How does a binder recognize a surface of β-strands and loops on which acids, lysines and hydrophobic side chains lie close together? Covering the hydrophobic groups is favorable, but any polar group stripped of water along the way needs a new partner. Our target, a DUF2283 domain-containing protein from Candidatus Woesearchaeota, poses this problem to a nanobody.

The target sequence: MMKITYDKDADAAYIYLAEPSRKSKKTKEVKKHIILDFDEEGILIGVEVLYASKHLPKETLVKAEKLVV

The starting nanobody: QVQLQESGGGLVQPGGSLRLSCAASGFDFRVSVMSWVRQAPGEGREWVSDIGPSGGETFYADSVKGRFTIARDNVKNTLYLLMDSLKSDDTAVYYCARGTMRNLGGGGDNYLHWGQGTQVTVSS

This is the structural model for those sequences.
Amino acid sequence: MMKITYDKDADAAYIYLAEPSRKSKKTKEVKKHIILDFDEEGILIGVEVLYASKHLPKETLVKAEKLVV
Amino acid sequence: QVQLQESGGGLVQPGGSLRLSCAASGFDFRVSVMSWVRQAPGEGREWVSDIGPSGGETFYADSVKGRFTIARDNVKNTLYLLMDSLKSDDTAVYYCARGTMRNLGGGGDNYLHWGQGTQVTVSS
Repeated sequence: MMKITYDKDADAAYIYLAEPSRKSKKTKEVKKHIILDFDEEGILIGVEVLYASKHLPKETLVKAEKLVV
Repeated sequence: QVQLQESGGGLVQPGGSLRLSCAASGFDFRVSVMSWVRQAPGEGREWVSDIGPSGGETFYADSVKGRFTIARDNVKNTLYLLMDSLKSDDTAVYYCARGTMRNLGGGGDNYLHWGQGTQVTVSS
């Protein structure tokens, strides 16, 4: 299941590639403003995109679940 | 170079209070999820609290709810933990850590960056 959340005040998005309840065991910044989360088996479970308005399509951000923070 | 530098730890009596600070540099603090994690002697690391990038969304472990308050100052790039009503079980090294949105609400025990820690000791 894939889900995208977007915090418009911080301009940060998170792409869930696995259930949100699945715990991150390894986190790696692979490029400035792009961070990967992996579970304990090394499976990619999420991607954080900072300054998301500059790095993701606007269509994606419009569809994202909004966070009020 | 990323730096997370905690301060404000010390020796305090049960029922006392402390304010921890964490000065951040080398990354964009105001867009990052930040966390406090503690480690008691002989134990693993225990998640304490998270705060979202804008400071509006906060989460706490059940063991500290109502006693600890996480806060951030995005102008000073500083993370805080206000600790009230301290108990002996709160004795630990407290780490400032940078996480992702997945970490919010205790969603993992690995973080992108870690501080060196500050010792909090609660004893009579």

Numbering is sequential along each chain and follows no antibody scheme. Every structure here, and every gain, loss or neutral effect, is a computational estimate rather than a measurement. Each step mutates the parent, meaning the best design so far.

We begin in the binder's CDR2 with Glu57 to Lys. The glutamate has no steady contact with the target. The way I see it, this mutation is a predicted non-event for binding. The lysine rests against target Val69, which apparently adds little, and the starting design remains the parent.

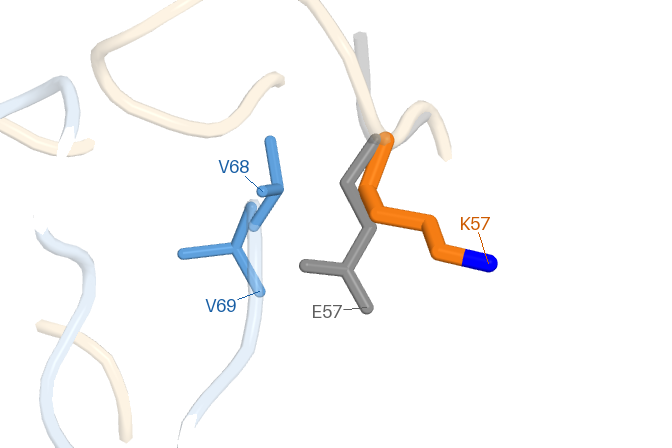
Glu57 to Lys near target Val68 and Val69, with the old side chain gray, the new one orange and target residues blue. In every panel, a dashed line is a polar contact in that particular model; only those that persist from model to model count as bonds in the text.

Next comes Arg98 to Ile in CDR3. The arginine only grazes target Glu29, Ile35 and Leu50. Versus the parent, this variant is predicted to be the weaker binder, and it is dropped. The modelled complex is too uncertain to interpret, and such light original contacts do not explain the loss.

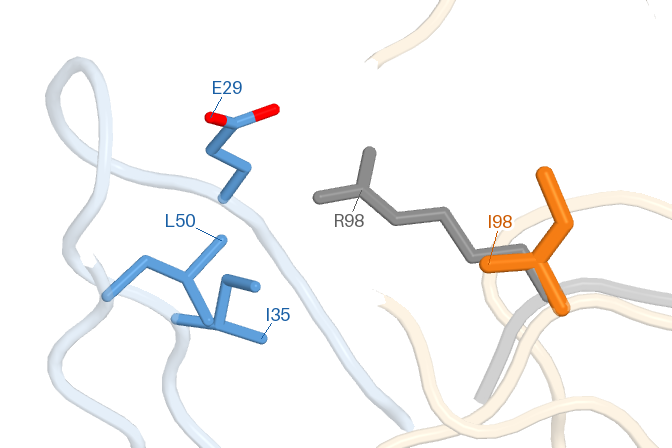
Arg98 to Ile, with target Glu29, Ile35 and Leu50.

Pro53 to Gly changes a CDR2 residue that lies against target Ala10. Here is the call: predicted binding is up, and Gly53 enters the parent. Glycine hardly reaches Ala10, but binder Ser54, Thr100 and Met101 now meet target Asp9, Tyr14 and Ala13, respectively, while binder Asn110 loses a hydrogen bond to the target backbone. Removing the rigid ring may let the loops settle closer.

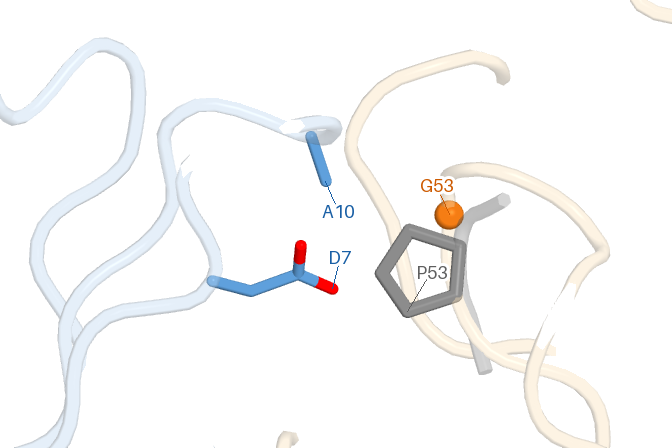
Pro53 to Gly, with target Asp7 and Ala10.

Now take Arg30 to Ser together with Val33 to Tyr, both in CDR1. Arg30 brushes target Tyr51, and Val33 has no lasting partner. As I read it, the pair is a predicted gain for binding, and both are carried forward. Ser30 stays peripheral, whereas Tyr33 hydrogen-bonds to target Asp7 and fits against Ala12 and Glu48. Tyrosine plausibly spans a gap that valine cannot, although this step does not separate the mutations. Binder Glu57 also ends up near target Asp7 and Asp9.

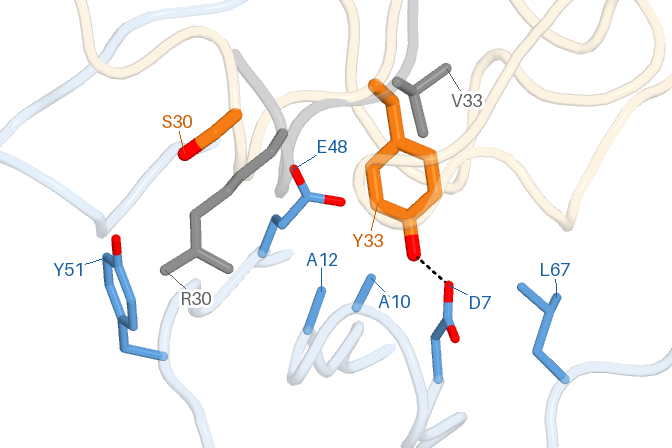
Val33 to Tyr and Arg30 to Ser, with target residues including Asp7, Ala12, Glu48 and Tyr51.

In CDR3, Thr100 to Ser removes a methyl group. The threonine sits among target Tyr14, Ile35, Asp37 and Glu48, hydrogen-bonding to Asp37. Against the parent, the variant is expected to bind far more weakly, so threonine stays. No reliable arrangement of the complex emerges. Since serine retains a hydroxyl, we can infer that this group alone is insufficient.

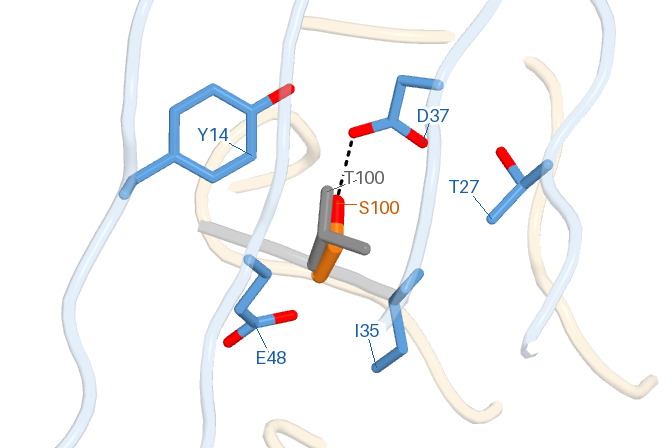
Thr100 to Ser amid target Tyr14, Ile35, Asp37 and Glu48.

Thr100 to Gly removes the whole side chain from those same neighbors. The call here is that computed binding is down, and the parent stands. Glycine keeps only a faint contact with target Glu48, and binder Tyr33 loses its contact with that residue. Both replacements suggest that threonine's combination of packing and hydrogen bonding matters, though that does not explain why glycine costs less than serine.

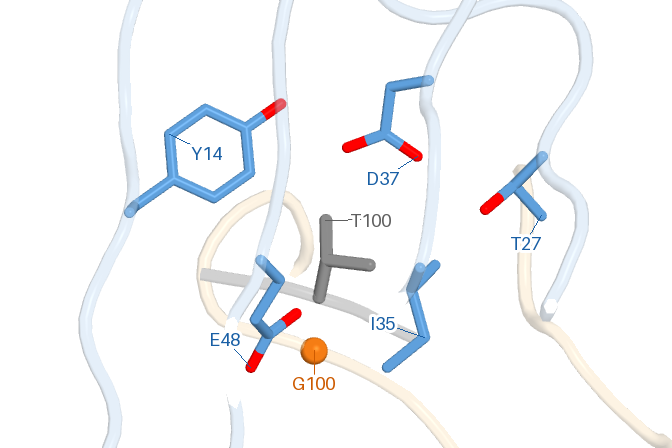
Thr100 to Gly amid target Tyr14, Ile35, Asp37 and Glu48.

The next step pairs Asp28 to Ile with Arg102 to Phe. Asp28, in CDR1, touches and hydrogen-bonds to target Tyr51. Arg102, in CDR3, lies along target Tyr14, Tyr16 and Ile45, hydrogen-bonding to Tyr14 and to the backbone of Ala18, Glu19, Pro20, Arg22 and Ile45. To my eye, this is a large predicted loss, and neither mutation is kept. The variant cannot be placed on the target with confidence. Both new side chains lack hydrogen-bonding groups, so either could be responsible.

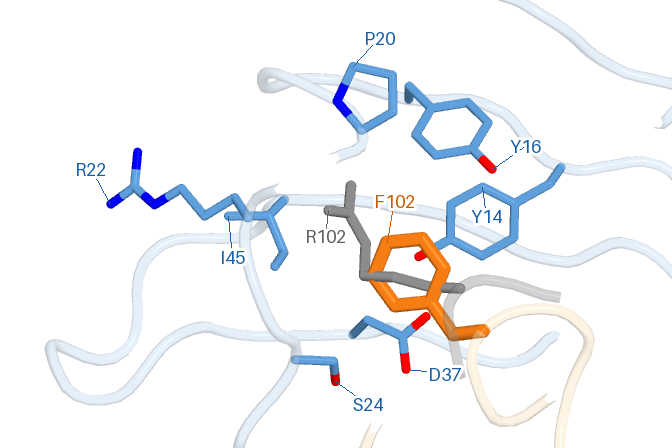
Arg102 to Phe, with target residues including Tyr14, Tyr16, Pro20, Arg22 and Ile45.

We return to Glu57 to Lys. In the present parent, the glutamate touches target Asp7 and Val69 and is near the like charges of Asp7 and Asp9. Versus this parent, the variant is predicted to be much the stronger binder, and it becomes the new parent. Lys57 forms salt bridges with those aspartates and lies against Asp7, Leu67 and Val69. Elsewhere, binder Asp28 gains a hydrogen bond to target His33.

Why is the same mutation neutral in the starting design? The intervening mutations seem to bring position 57 within reach of the acids, where reversing its charge turns repulsion into attraction. A mutation's value depends on its background.

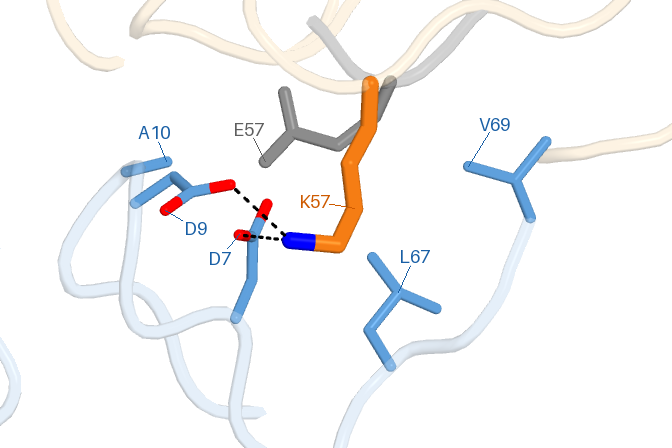
Glu57 to Lys, with target Asp7, Asp9, Ala10, Leu67 and Val69.

Asn110 to Asp alters a CDR3 residue that, in this parent, contacts target Lys25 and again hydrogen-bonds to its backbone. Here is the call: modelled binding is down, so asparagine stays. The aspartate merely skims target Ser24, Lys25 and Thr27. An amide can donate a hydrogen bond and a carboxylate cannot, which may outweigh any attraction to the lysine.

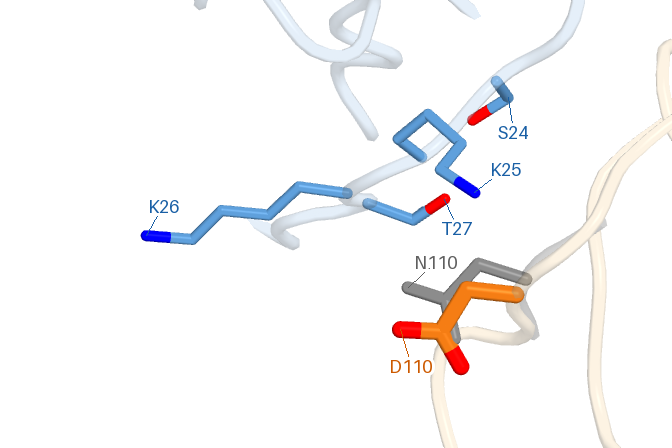
Asn110 to Asp beside target Ser24, Lys25, Lys26 and Thr27.

Consider Gly53 to Arg with Thr100 to Ser. The glycine is just within reach of target Ala10, while the threonine contacts Tyr14, Ile35 and Glu48 and bonds to Asp37. The way I see it, the pair is a large loss for predicted binding, and it is discarded. There is no trustworthy structure to inspect. Ser100 is costly alone in an earlier parent, so we learn little about Arg53.

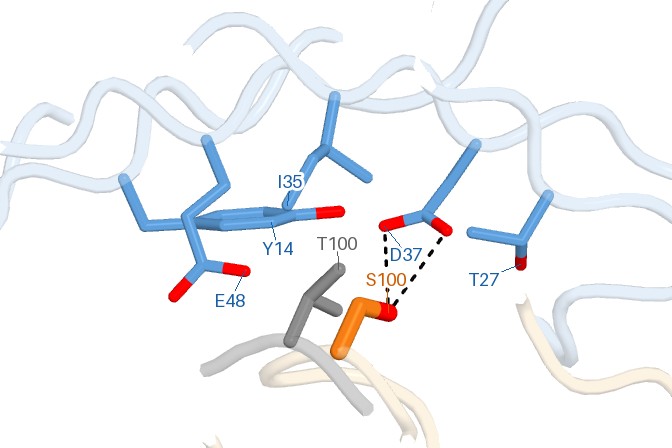
The Thr100 to Ser half of the pair, with target Tyr14, Ile35, Asp37 and Glu48.

Met101 to Gln and Arg102 to Ile change adjacent residues. Met101 contacts target Thr5, Ala12, Ala13, Tyr14 and Leu67, and its backbone bonds to Glu48. Arg102 reaches past target Tyr14 and Tyr16 to the loop backbone. Compared with the parent, this variant is expected to be the weaker binder and is set aside. Gln101 keeps much of the packing and adds hydrogen bonds to Thr5 and the Ala12 backbone. Ile102 touches Tyr14, Tyr16 and Asp37 but makes none of arginine's hydrogen bonds. That forfeit may dominate, although glutamine could also contribute.

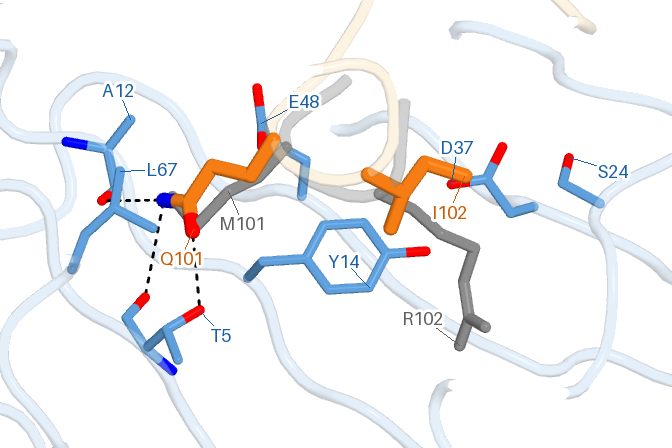
Met101 to Gln and Arg102 to Ile, with target residues including Thr5, Ala12, Tyr14, Asp37 and Leu67.

Now Asp28 to Ser accompanies Thr100 to Ser. The aspartate hydrogen-bonds to target His33 and Tyr51, and the threonine to Asp37. The call for this pair is that predicted binding is sharply down, leaving the parent unchanged. Ser28 holds only His33, and Ser100 touches only Glu48. Serine thus misses Asp37 despite having a hydroxyl, which suggests that threonine's methyl helps aim that group. The share due to Ser28 is unknown.

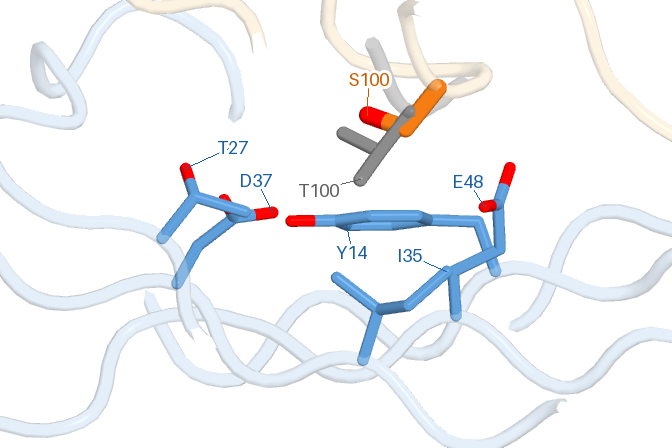
Thr100 to Ser, with target Tyr14, Thr27, Ile35, Asp37 and Glu48.

Another step combines Tyr33 to Ala with Asn110 to Asp. The tyrosine bonds to target Asp7 and lies against it, Ala12 and Glu48, while the asparagine engages Lys25. I read this as a large computed loss for binding, and the pair is dropped. Ala33 has no steady target contact, and binder Lys57 loses its salt bridge to Asp9. Asp110 touches target Lys25 and Lys26 and bonds to the Thr27 backbone. Because Asp110 alone costs less, removing the tyrosine probably adds to the damage.

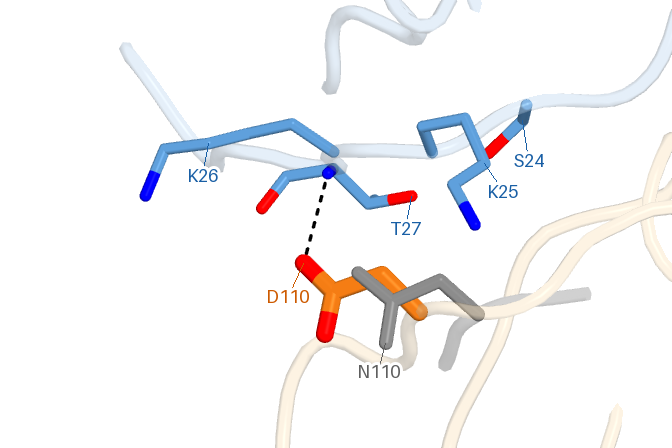
The Asn110 to Asp half of the pair, with target Ser24 through Thr27.

Tyr33 to Trp changes the ring that meets target Asp7, Ala12 and Glu48. Versus the parent, this variant is predicted to be a far weaker binder, so tyrosine stays. Tryptophan gives up those contacts for target Leu67, which binder Met101 no longer touches. With valine and alanine in mind too, we can infer that the site favors tyrosine's particular reach and hydroxyl over sheer bulk.

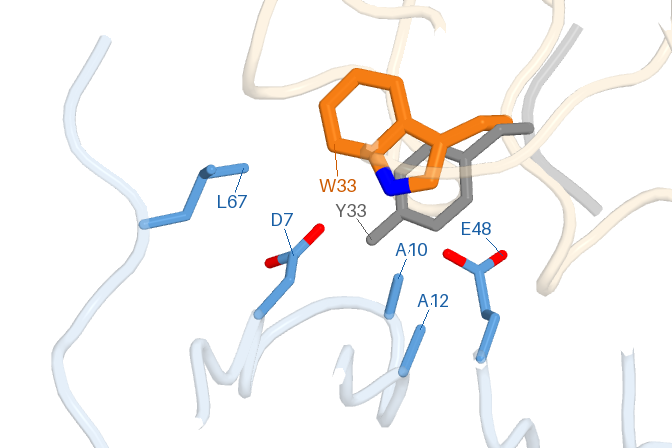
Tyr33 to Trp, with target Asp7, Ala10, Ala12, Glu48 and Leu67.

Thr58 to Tyr comes with Arg102 to Leu. Thr58, in CDR2, grazes target Val69, and Arg102 makes its contacts with the tyrosines and backbone. Here is the call: computed binding is down, and neither mutation is retained. Tyr58 finds no stable partner. Leu102 lies against target Tyr14, Tyr16 and Asp37 without hydrogen bonds, and binder Asp28 loses its bond to Tyr51. Hydrophobic contact again seems a poor substitute for arginine, though the pairing leaves this uncertain.

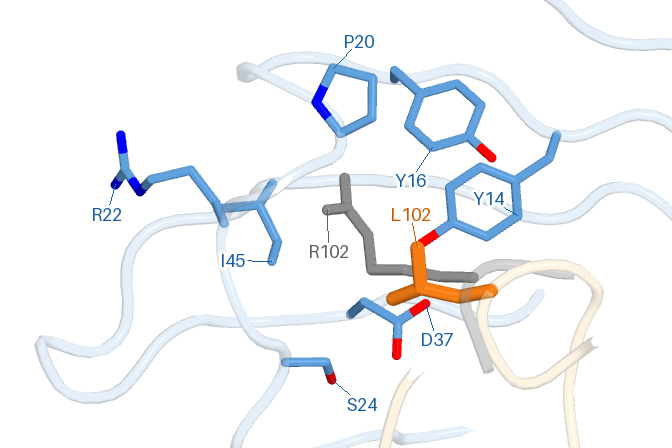
Arg102 to Leu, with target residues including Tyr14, Tyr16, Asp37 and Ile45.

Asn110 to Trp replaces the amide that bonds to the backbone of target Lys25. As I see it, this is a predicted loss for binding, and the parent stands. Tryptophan leans on Lys25 and Lys26 but lacks that bond. As with aspartate, the likely lesson is that a small neutral donor suits this spot.

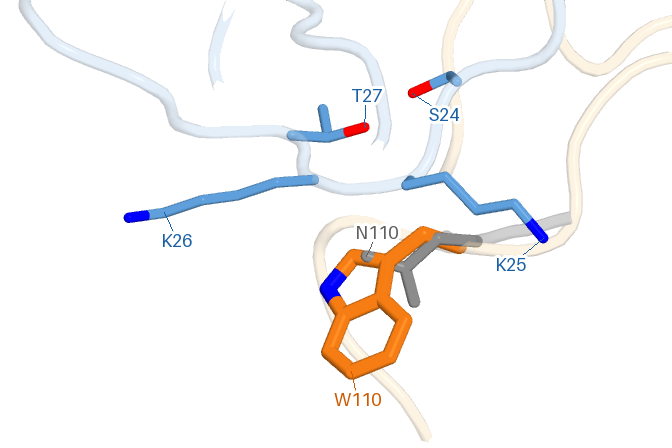
Asn110 to Trp beside target Ser24, Lys25, Lys26 and Thr27.

Take Phe59 to Arg with Arg102 to Val. Phe59, in CDR2, rests on target Val69, and Arg102 spans Tyr14, Tyr16, Ile45 and the loop backbone. Relative to the parent, the variant is expected to bind far more weakly and is not kept. Arg59 still touches Val69, but Val102 reaches only Tyr14, and binder Asp28, Tyr33 and Ser54 also lose contacts. Valine is probably too short and nonpolar here, although Arg59 may share the blame.

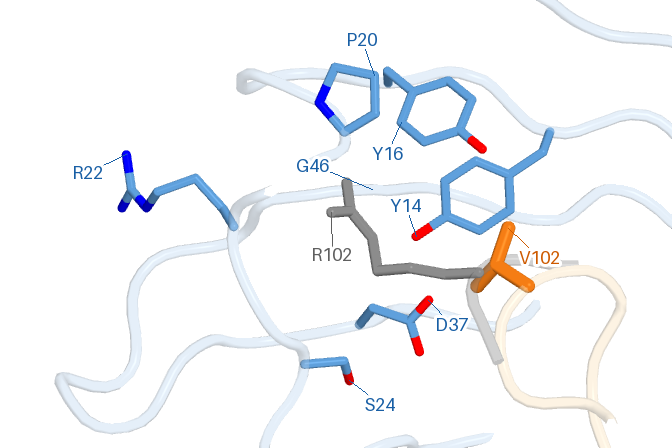
Arg102 to Val, with target residues including Tyr14, Tyr16, Pro20 and Arg22.

The best design overall carries Arg30 to Ser, Val33 to Tyr, Pro53 to Gly and Glu57 to Lys, and is predicted to bind far better than the start.

Its sequence: QVQLQESGGGLVQPGGSLRLSCAASGFDFSVSYMSWVRQAPGEGREWVSDIGGSGGKTFYADSVKGRFTIARDNVKNTLYLLMDSLKSDDTAVYYCARGTMRNLGGGGDNYLHWGQGTQVTVSS

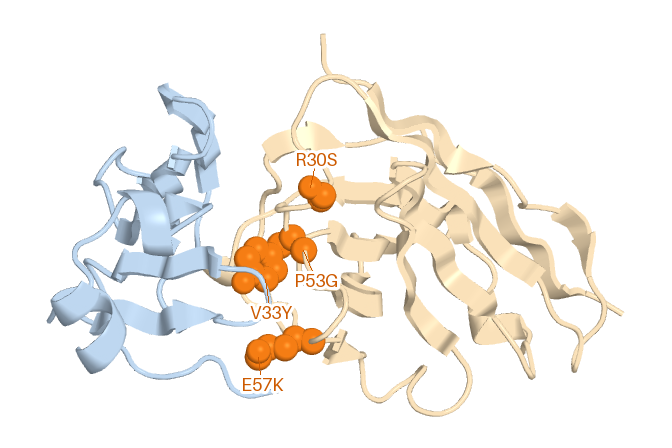
The whole final complex, with the target pale blue, the binder pale orange and side chains that differ from the start as orange spheres.

What does this target want from a binder? In CDR3, the predictions favor side chains that combine packing with well-placed polar groups: Thr100 against target Ile35 and Asp37, a long Arg102 reaching past Tyr14 and Tyr16 to the backbone, and a neutral Asn110 at Lys25. The case for Arg102 is consistent but rests on paired mutations. Binder Met101 supplies hydrophobic contact, as do the untested Val31 and Leu112. In the final model, binder Asp28 bonds to target His33 and Tyr51, Arg98 pairs with target Glu29, and the untested Asp109 pairs with target Lys23 and Lys25.

Facing target Asp7 and Asp9, the predictions favor a tyrosine at binder position 33 and a lysine at 57, with a flexible glycine at 53. They disfavor an acid at 57 once it lies near that patch, tryptophan or a small side chain at 33, isoleucine at 98, any trimming of Thr100, aspartate or tryptophan at 110, and probably any purely hydrophobic replacement for Arg102.